# A minibinder interface with DnaJ

The target was the bacterial molecular chaperone DnaJ.

Target sequence: MSRSKNRAPDFVRQFEGAQTLDGLLELSGSPCDTADVLERMREARAEGADASQVIPTLFEGEPRFPDPDLARRLYQNLLGLWDAVLEGKAVRLEDGPRPPRPKKERLQPPAPFHPDEPSGEFVEAAWRYLEDDDKARTRLMHAFENRQDGLLGALDAAGLTDEGYGVARHLLFELHAMLELGWPPGLSAVDARALDREPDAPPAPDALQEYVTEALFEAEQDEEHPLAPEELAQVRTLVRRGLAALWRARKGR

Starting binder: SEDLTPEEKLSAALAYAFEIIESDDPEVQQEALRKLVEVAKFMRESLLGMMFLVIIGLEILDYFPPDNEDLKELKRLIKEYEERQAQ

Computed backbone of the complex, before any changes:
């Protein structure tokens, strides 16, 4: 009779074959193939190291896992390959099927997507996605709150009324979320002083600027939550500067 | 904990990370986060890089609000690791 109190969960370790791993690496953004991984794993084994010293070297930056099942399968295969290396098993580079392209992601970026020039269609699709998927919207709100302490702090310090702050924050959240959807793996943190002056960089694409213009026009027409014209102008300036900063914060550029 | 081998700690951390992603139950997600932090505190340096790569790549930090105490601790562990690697 077992009385184990600290039974750890298990993670399946299974190498499905080199063609499978090649595909998983490609889909995850690694420039490496199985032969590269094997070489590094055999070197690590000879030096008394382990797979954890190899696996991070397979990516040139933060990896991208648009499909969690892809990530799970990738790590299962990498650890399974390490086990084969430890056992001295031969690995044939022609073995295994290519995995199918993932059909579902936790976020569903709008299509068609062009990384350098978001269109009005992109903005509309992203906005509808945020309206229609409460879980995605909540997760994107947490991303905004967790990653943009500097921007939010600067906005809070701007001296807006509660209504003005609410408008500005909501717009910046929506813009942040749209950029996260369009440019995985997402945005880096914006400098706390980004709202203090005009950016010394190209402006954000017209479609995003037009979204801001339209949203602020609607806020101007809102009789239940009016903003003074002077505060509306301040909000417009702050949101425009914030958009420019967020546009520059895209990772992978 | 101290009773787990390095391989068992890695397996547990990966399992907890995927549980956060795959569960629809906030209580299950929160418990998985707490356990992930607990394992990470005792994970040896070589394994931390792999684990944090997974955590960042799966966007696990976005599953929780910023005032979550276990999330704060996980962020602190990641930052300390990154600082050691930059030297």
């Amino acid at each position: 009779m077992s009385r184990s109190k600290n039974r750890a969960p298990d993670f399946v370790r299974q190498f499905e074959g080199a063609q499978t791993l090649d595909g998983l690496l490609e889909l995850s953004g690694s420039p490496c193939d199985t032969a590269d991984v094997l070489e590094r794993m055999r070197e690590a084994r000879a030096e008394g190291a382990d797979a954890s010293q190899v696996i991070p070297t397979l990516f040139e930056g933060e990896p991208r896992f648009p499909d969690p099942d892809l990530a799970r399968r990738l790590y299962q295969n990498l650890l399974g390959l390490w086990d084969a290396v430890l056992e001295g098993k031969a690995v044939r580079l022609e073995d295994g099927p290519r995995p199918p392209r993932p059909k579902k992601e936790r976020l569903q970026p709008p299509a068609p997507f062009h990384p350098d020039e978001p269109s009005g269609e992109f903005v509309e699709a992203a906005w509808r996605y945020l309206e229609d998927d409460d879980k995605a919207r909540t997760r994107l709100m947490h991303a905004f709150e967790n990653r943009q302490d500097g921007l939010l702090g600067a906005l809070d310090a701007a001296g807006l009324t509660d209504e003005g702050y609410g408008v500005a924050r909501h717009l910046l959240f929506e813009l942040h979320a749209m950029l996260e959807l369009g440019w995985p793996p997402g945005l880096s943190a914006v400098d706390a002083r980004a709202l203090d002056r005009e950016p010394d960089a190209p402006p954000a694409p017209d479609a995003l600027q037009e979204y801001v213009t339209e949203a602020l026009f609607e806020a101007e027409q809102d009789e239940e939550h009016p903003l003074a014209p002077e505060e509306l102008a301040q909000v417009r300036t702050l949101v425009r500067r914030g958009l420019a900063a967020l546009w520059r914060a895209r990772k992978g550029r | 904990s101290e009773d787990l081998t390095p391989e068992e700690k890695l397996s547990a951390a990966l399992a907890y990370a995927f549980e956060i992603i795959e569960s629809d139950d906030p209580e299950v997600q929160q418990e998985a986060l707490r356990k992930l932090v607990e394992v990470a505190k005792f994970m040896r340096e070589s394994l931390l890089g792999m684990m944090f790569l997974v955590i960042i790549g799966l966007e696990i930090l976005d599953y929780f609000p910023p005032d979550n105490e276990d999330l704060k601790e996980l962020k602190r562990l990641i930052k300390e690791y990154e600082e050691r690697q930059a030297q």

All structures were computed, and each effect described rests on a model's score for the predicted interface, not on measurement.

## Along the binder's first helix

The first design changed binder Leu10 to Val and Leu47 to Phe. Leu10, in the first helix, had packed against target Leu79, while Leu47, in the third, had grazed target Asp50 and Ser52. The pair was predicted to be strongly deleterious. No reliable pose emerged, and neither substitution could be blamed individually.

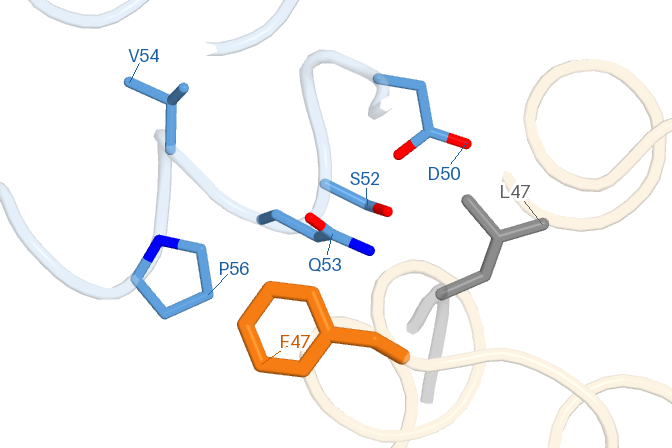
Leu47 to Phe, overlaid on the earlier pose near target Asp50 and Ser52, with the old side chain gray, the new orange and target residues blue. Each close-up shows one of several predicted models, with close polar atoms joined by dashes; the text follows the consensus of the predictions, so the two can differ.

Binder Glu7, which formed a salt bridge with target Arg13, was next changed to Arg. This design was far inferior by the score and could not be placed confidently. Reversing the charge probably turned attraction into repulsion.

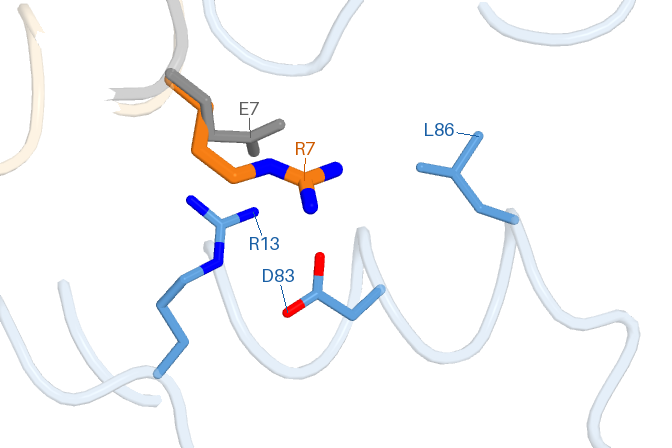
Glu7 to Arg, overlaid on the earlier pose near target Arg13.

Glu8 to Asp was combined with Leu14 to Tyr. Glu8 had no lasting target contact, whereas Leu14 lay against target Phe11. The predicted effect was severely deleterious, with no dependable pose. A larger, more polar side chain may have fitted poorly beside Phe11, though Asp8 could also have contributed.

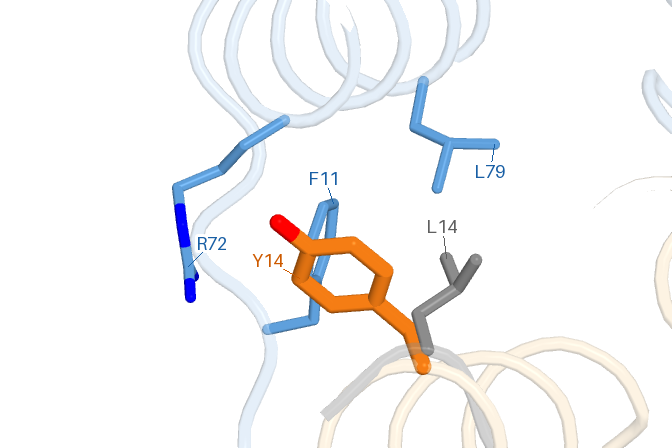
Leu14 to Tyr, overlaid on the earlier pose near target Phe11, Arg72 and Leu79.

Phe18 to Val replaced a binder ring that rested on target Phe11, Ala71 and Arg72. By the score, the design fell far below the start, still the current lead. Its placement was uncertain, plausibly because the short valine could not span that patch.

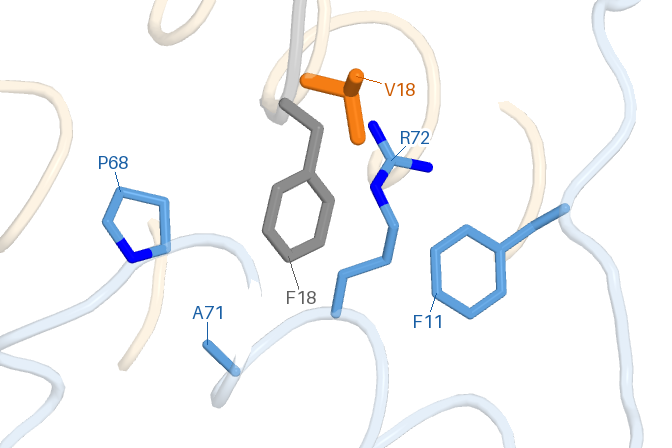
Phe18 to Val, overlaid on the earlier pose near target Phe11, Ala71 and Arg72.

## The third helix near target Phe59

Leu53 to Phe altered a third-helix residue that touched target Phe59 and Pro63. The substitution was predicted to be beneficial, and the design became the current lead. Phe53 kept those partners and reached target Pro56, although binder Glu59 lost its salt bridge to target Arg139. The broader ring probably covered this nonpolar surface more fully.

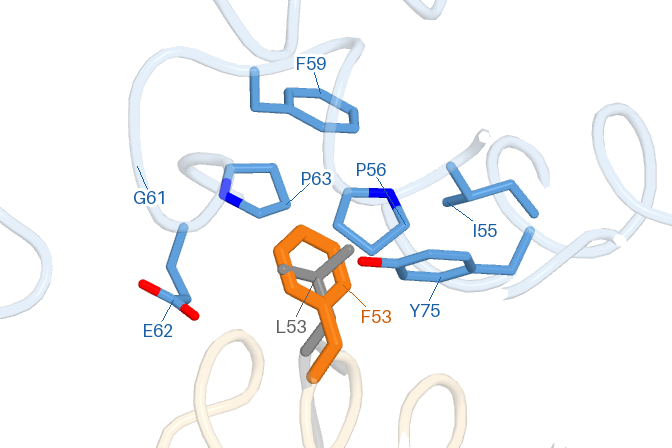
Leu53 to Phe, with target Pro56, Phe59 and Pro63.

## Around binder positions 18 and 19

Phe18 to Met was paired with Glu19 to Asp. In the current lead, Phe18 contacted target Phe11, Ala71, Arg72 and Tyr75, while Glu19 had no steady partner. The design was much inferior by the score. Met18 touched target Pro68 instead, Asp19 paired with target Arg3, and the salt bridge from binder Glu22 to target Arg72 disappeared. The new contacts apparently could not replace the old.

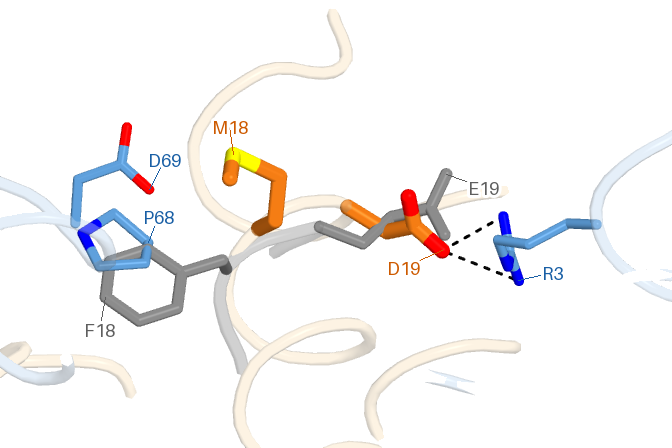
Phe18 to Met and Glu19 to Asp, with target Arg3 and Pro68 and the earlier binder superimposed.

Another design changed Phe18 to Gln, at the same patch, and Tyr63 to Arg, in a binder loop resting on target Arg139. Together they were predicted to be deleterious. The pose shifted, Gln18 met target Pro68, and Glu22 again lost its bridge. Arg63 lay near target Arg106 and Arg139, so both charge repulsion and lost aromatic packing were possible causes.

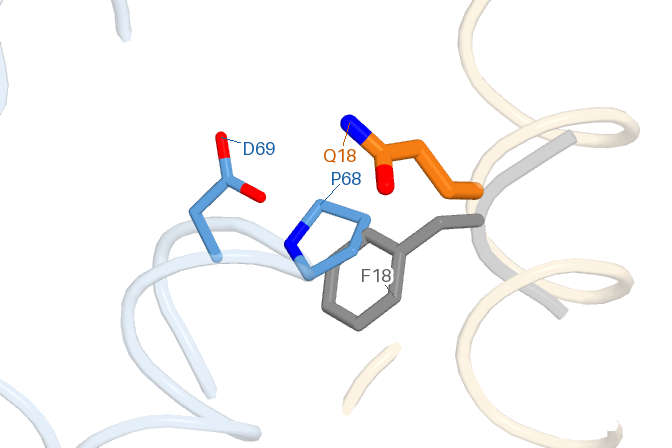
Phe18 to Gln, with target Pro68 and Asp69 and the earlier binder superimposed.

Tyr16 to Phe accompanied Glu19 to Asp. Tyr16 had only brushed target Ala8, and Glu19 had no stable contact. The score placed this design far below the current lead. Neither new residue engaged the target steadily, and the contacts did not explain so large a decline.

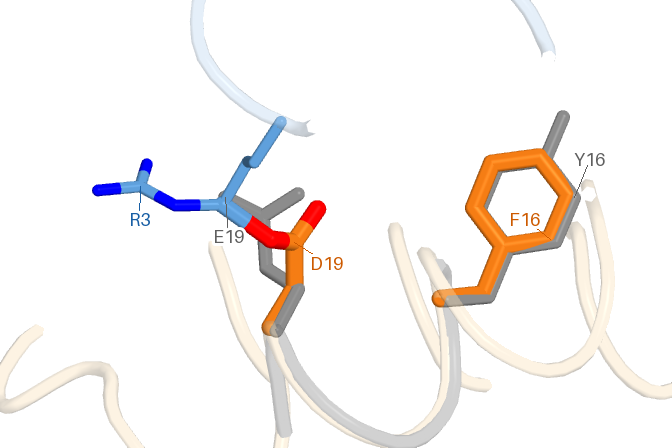
Tyr16 to Phe and Glu19 to Asp, with target Arg3 and the earlier binder superimposed.

Phe18 to Met was then combined with Leu71 to Arg, replacing the ring beside target Phe11 and a fourth-helix residue that skimmed target Asn146. The prediction was strongly deleterious, and no credible pose was found. This was consistent with a need for Phe18, although the effect of Arg71 was not isolated.

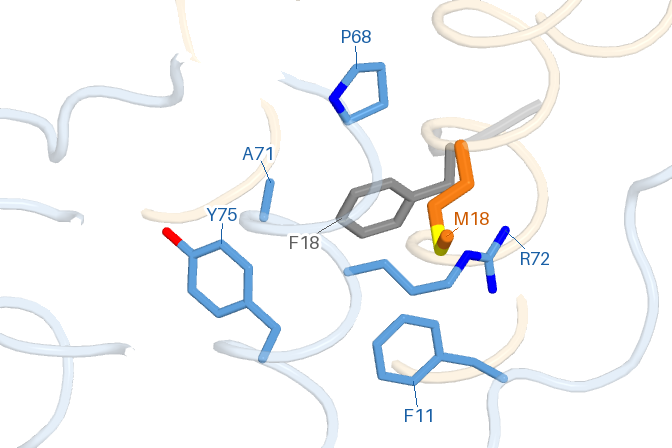
Phe18 to Met, overlaid on the earlier pose near target Phe11, Arg72 and Tyr75.

Glu19 to Trp, on its own, put a large ring at a binder position without a regular partner. The result was inferior by the score. Trp19 lay along target Asn6, Arg7, Ala8 and Pro9, and binder Glu59 regained its bridge to target Arg139. Packing against this possibly mobile terminal stretch may have been worth little, but the loss remained unexplained.

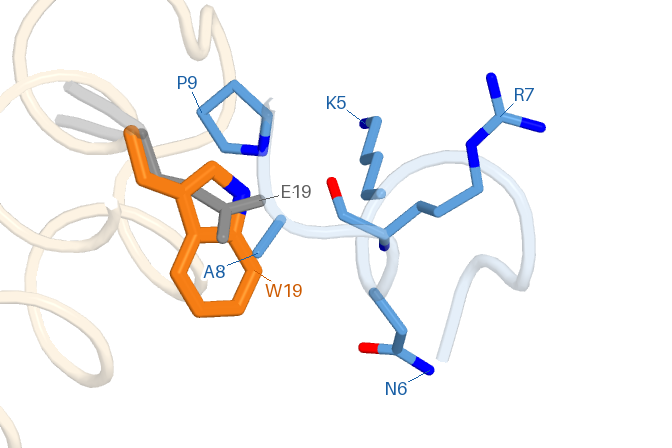
Glu19 to Trp, with target Asn6, Arg7, Ala8 and Pro9.

## The third helix and both ends of the first

Met50 to Phe came with Pro66 to Glu. Met50, in the third helix, had touched target Ser52 and Ile55, and Pro66, in the following loop, target Glu145. The combination was predicted to be beneficial and became the current lead. Phe50 added target Pro56 and Tyr75, while Glu66 only grazed target Asn146. Binder Ser11 gained a hydrogen bond to the backbone of target Phe11, and the Glu59 bridge returned. Fuller packing at position 50 was a plausible, unproven explanation.

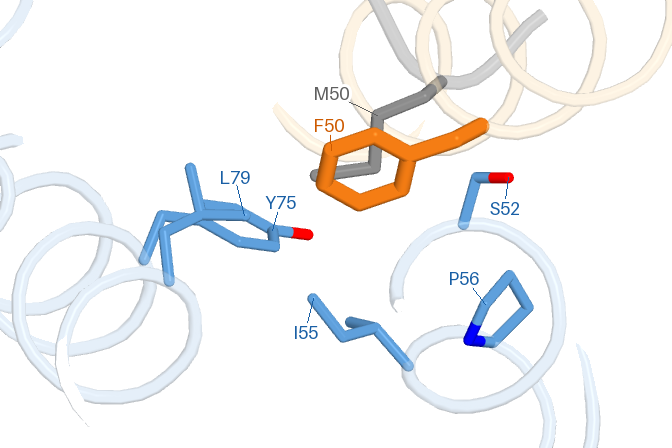
Met50 to Phe, with target Ser52, Ile55, Pro56 and Tyr75.

Glu7 to Gln and Ser11 to Ala replaced the binder's salt-bridge partner for target Arg13 and its hydrogen-bond partner for target Phe11. This design proved far inferior by the score. Both new residues made only glancing contact, the pose moved, and binder Ala15 and Tyr16 left target Pro9. The polar links had probably helped position the helix.

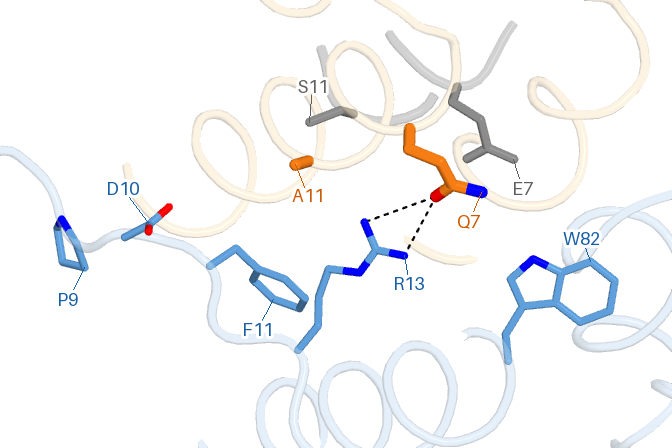
Glu7 to Gln and Ser11 to Ala, with target Pro9, Phe11 and Arg13.

Ile21 to Ala was made alongside Ser46 to Lys. Ile21 had packed on target Pro68, and Ser46 had lightly touched target Asp50 and Ser52. Superior by the score, the design took over as the current lead. Lys46 formed a salt bridge with Asp50. Ala21 retained Pro68, the backbones of binder Ala21 and Glu22 hydrogen-bonded to target Lys135, and binder Leu58 reached Pro68. Charge pairing, a closer approach, or both may have helped.

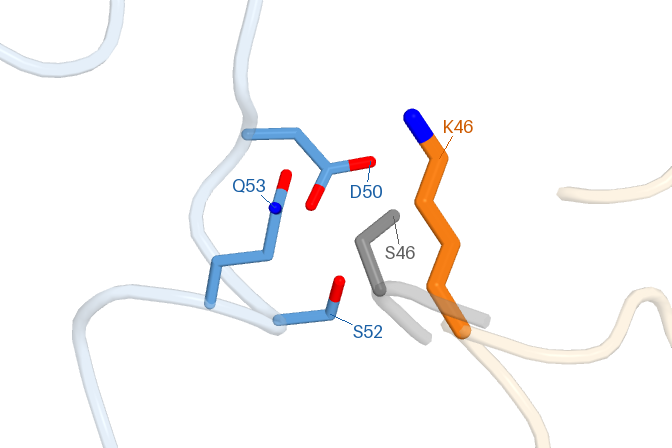
Ser46 to Lys, with target Asp50, Ser52 and Gln53.

Ala21 to Val, beside target Pro68 and Lys135, was joined by Phe50 to Met, at the patch of target Ser52, Ile55, Pro56 and Tyr75. The predicted effect was deleterious. Val21 kept its partners, but Met50 exchanged Pro56 and Tyr75 for target Leu79, and binder Leu58 left Pro68. This again suggested a preference for Phe50, though valine's extra bulk might also have mattered.

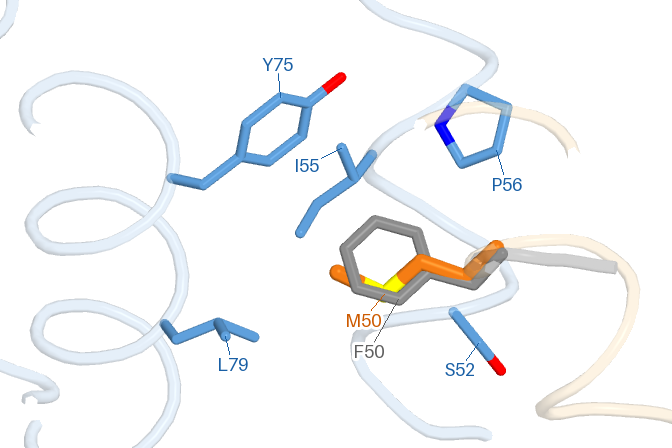
Phe50 to Met, with target Ile55, Pro56, Tyr75 and Leu79.

Glu22 to Asn shortened and neutralized a binder residue that bridged to target Arg72, touched Pro68 and bonded to Lys135 through its backbone, all close to the target's acidic Asp69. The substitution was predicted to be highly deleterious and left no trustworthy pose. The attraction to Arg72 had probably outweighed any repulsion from Asp69.

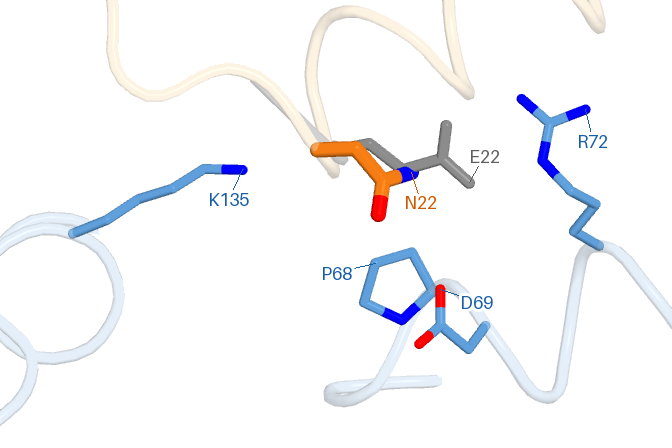
Glu22 to Asn, overlaid on the earlier pose near target Asp69, Arg72 and Lys135.

Phe50 to Tyr and Phe53 to Val altered two binder rings flanking target Pro56, the former also touching target Tyr75 and the latter Phe59, Glu62 and Pro63. The design was greatly inferior by the score. Tyr50 lost Pro56 and Tyr75, contacting target Ala51, Ile55 and Leu79. Val53 kept most partners, while binder Glu22 lost target Pro68 and Lys135. Either the added hydroxyl or the smaller valine could have unsettled the fit.

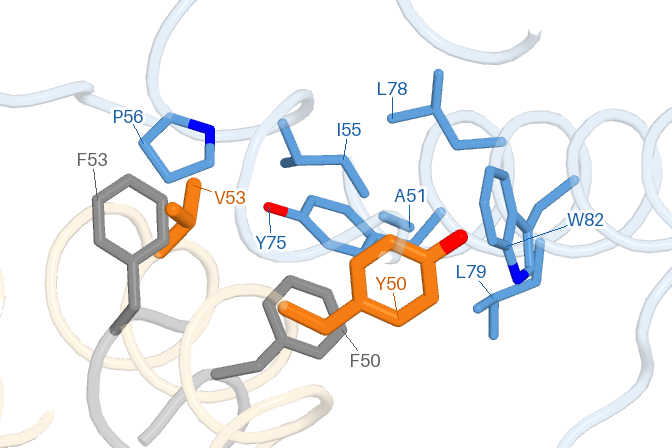
Phe50 to Tyr and Phe53 to Val, with target Ala51, Ile55, Pro56 and Tyr75.

## The assembled interface

The best design carried Ile21 to Ala, Ser46 to Lys, Met50 to Phe, Leu53 to Phe and Pro66 to Glu. It was far superior to the start by the score, with a confidently predicted interface.

Final binder: SEDLTPEEKLSAALAYAFEIAESDDPEVQQEALRKLVEVAKFMREKLLGFMFFVIIGLEILDYFPEDNEDLKELKRLIKEYEERQAQ

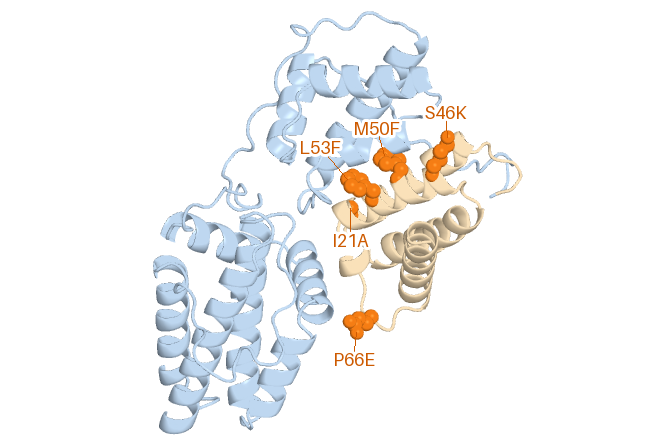
The final complex, with the target pale blue, the binder pale orange and substituted side chains as orange spheres.

The predictions favored phenylalanine at binder position 18, against target Phe11, Ala71 and Arg72, and at 53, against target Pro56, Phe59 and Pro63. They also favored acidic residues at binder positions 7 and 22, facing target Arg13 and Arg72. Evidence from paired substitutions alone supported Phe50 over target Ile55 and Tyr75, Lys46 opposite target Asp50, a small residue at 21 and a hydrogen-bonding Ser11. Glu66 had no demonstrated benefit of its own.

The predictions disfavored removing the ring at 18, reversing or neutralizing either acidic anchor, and placing tryptophan at 19, where extra contacts came with a poorer interface.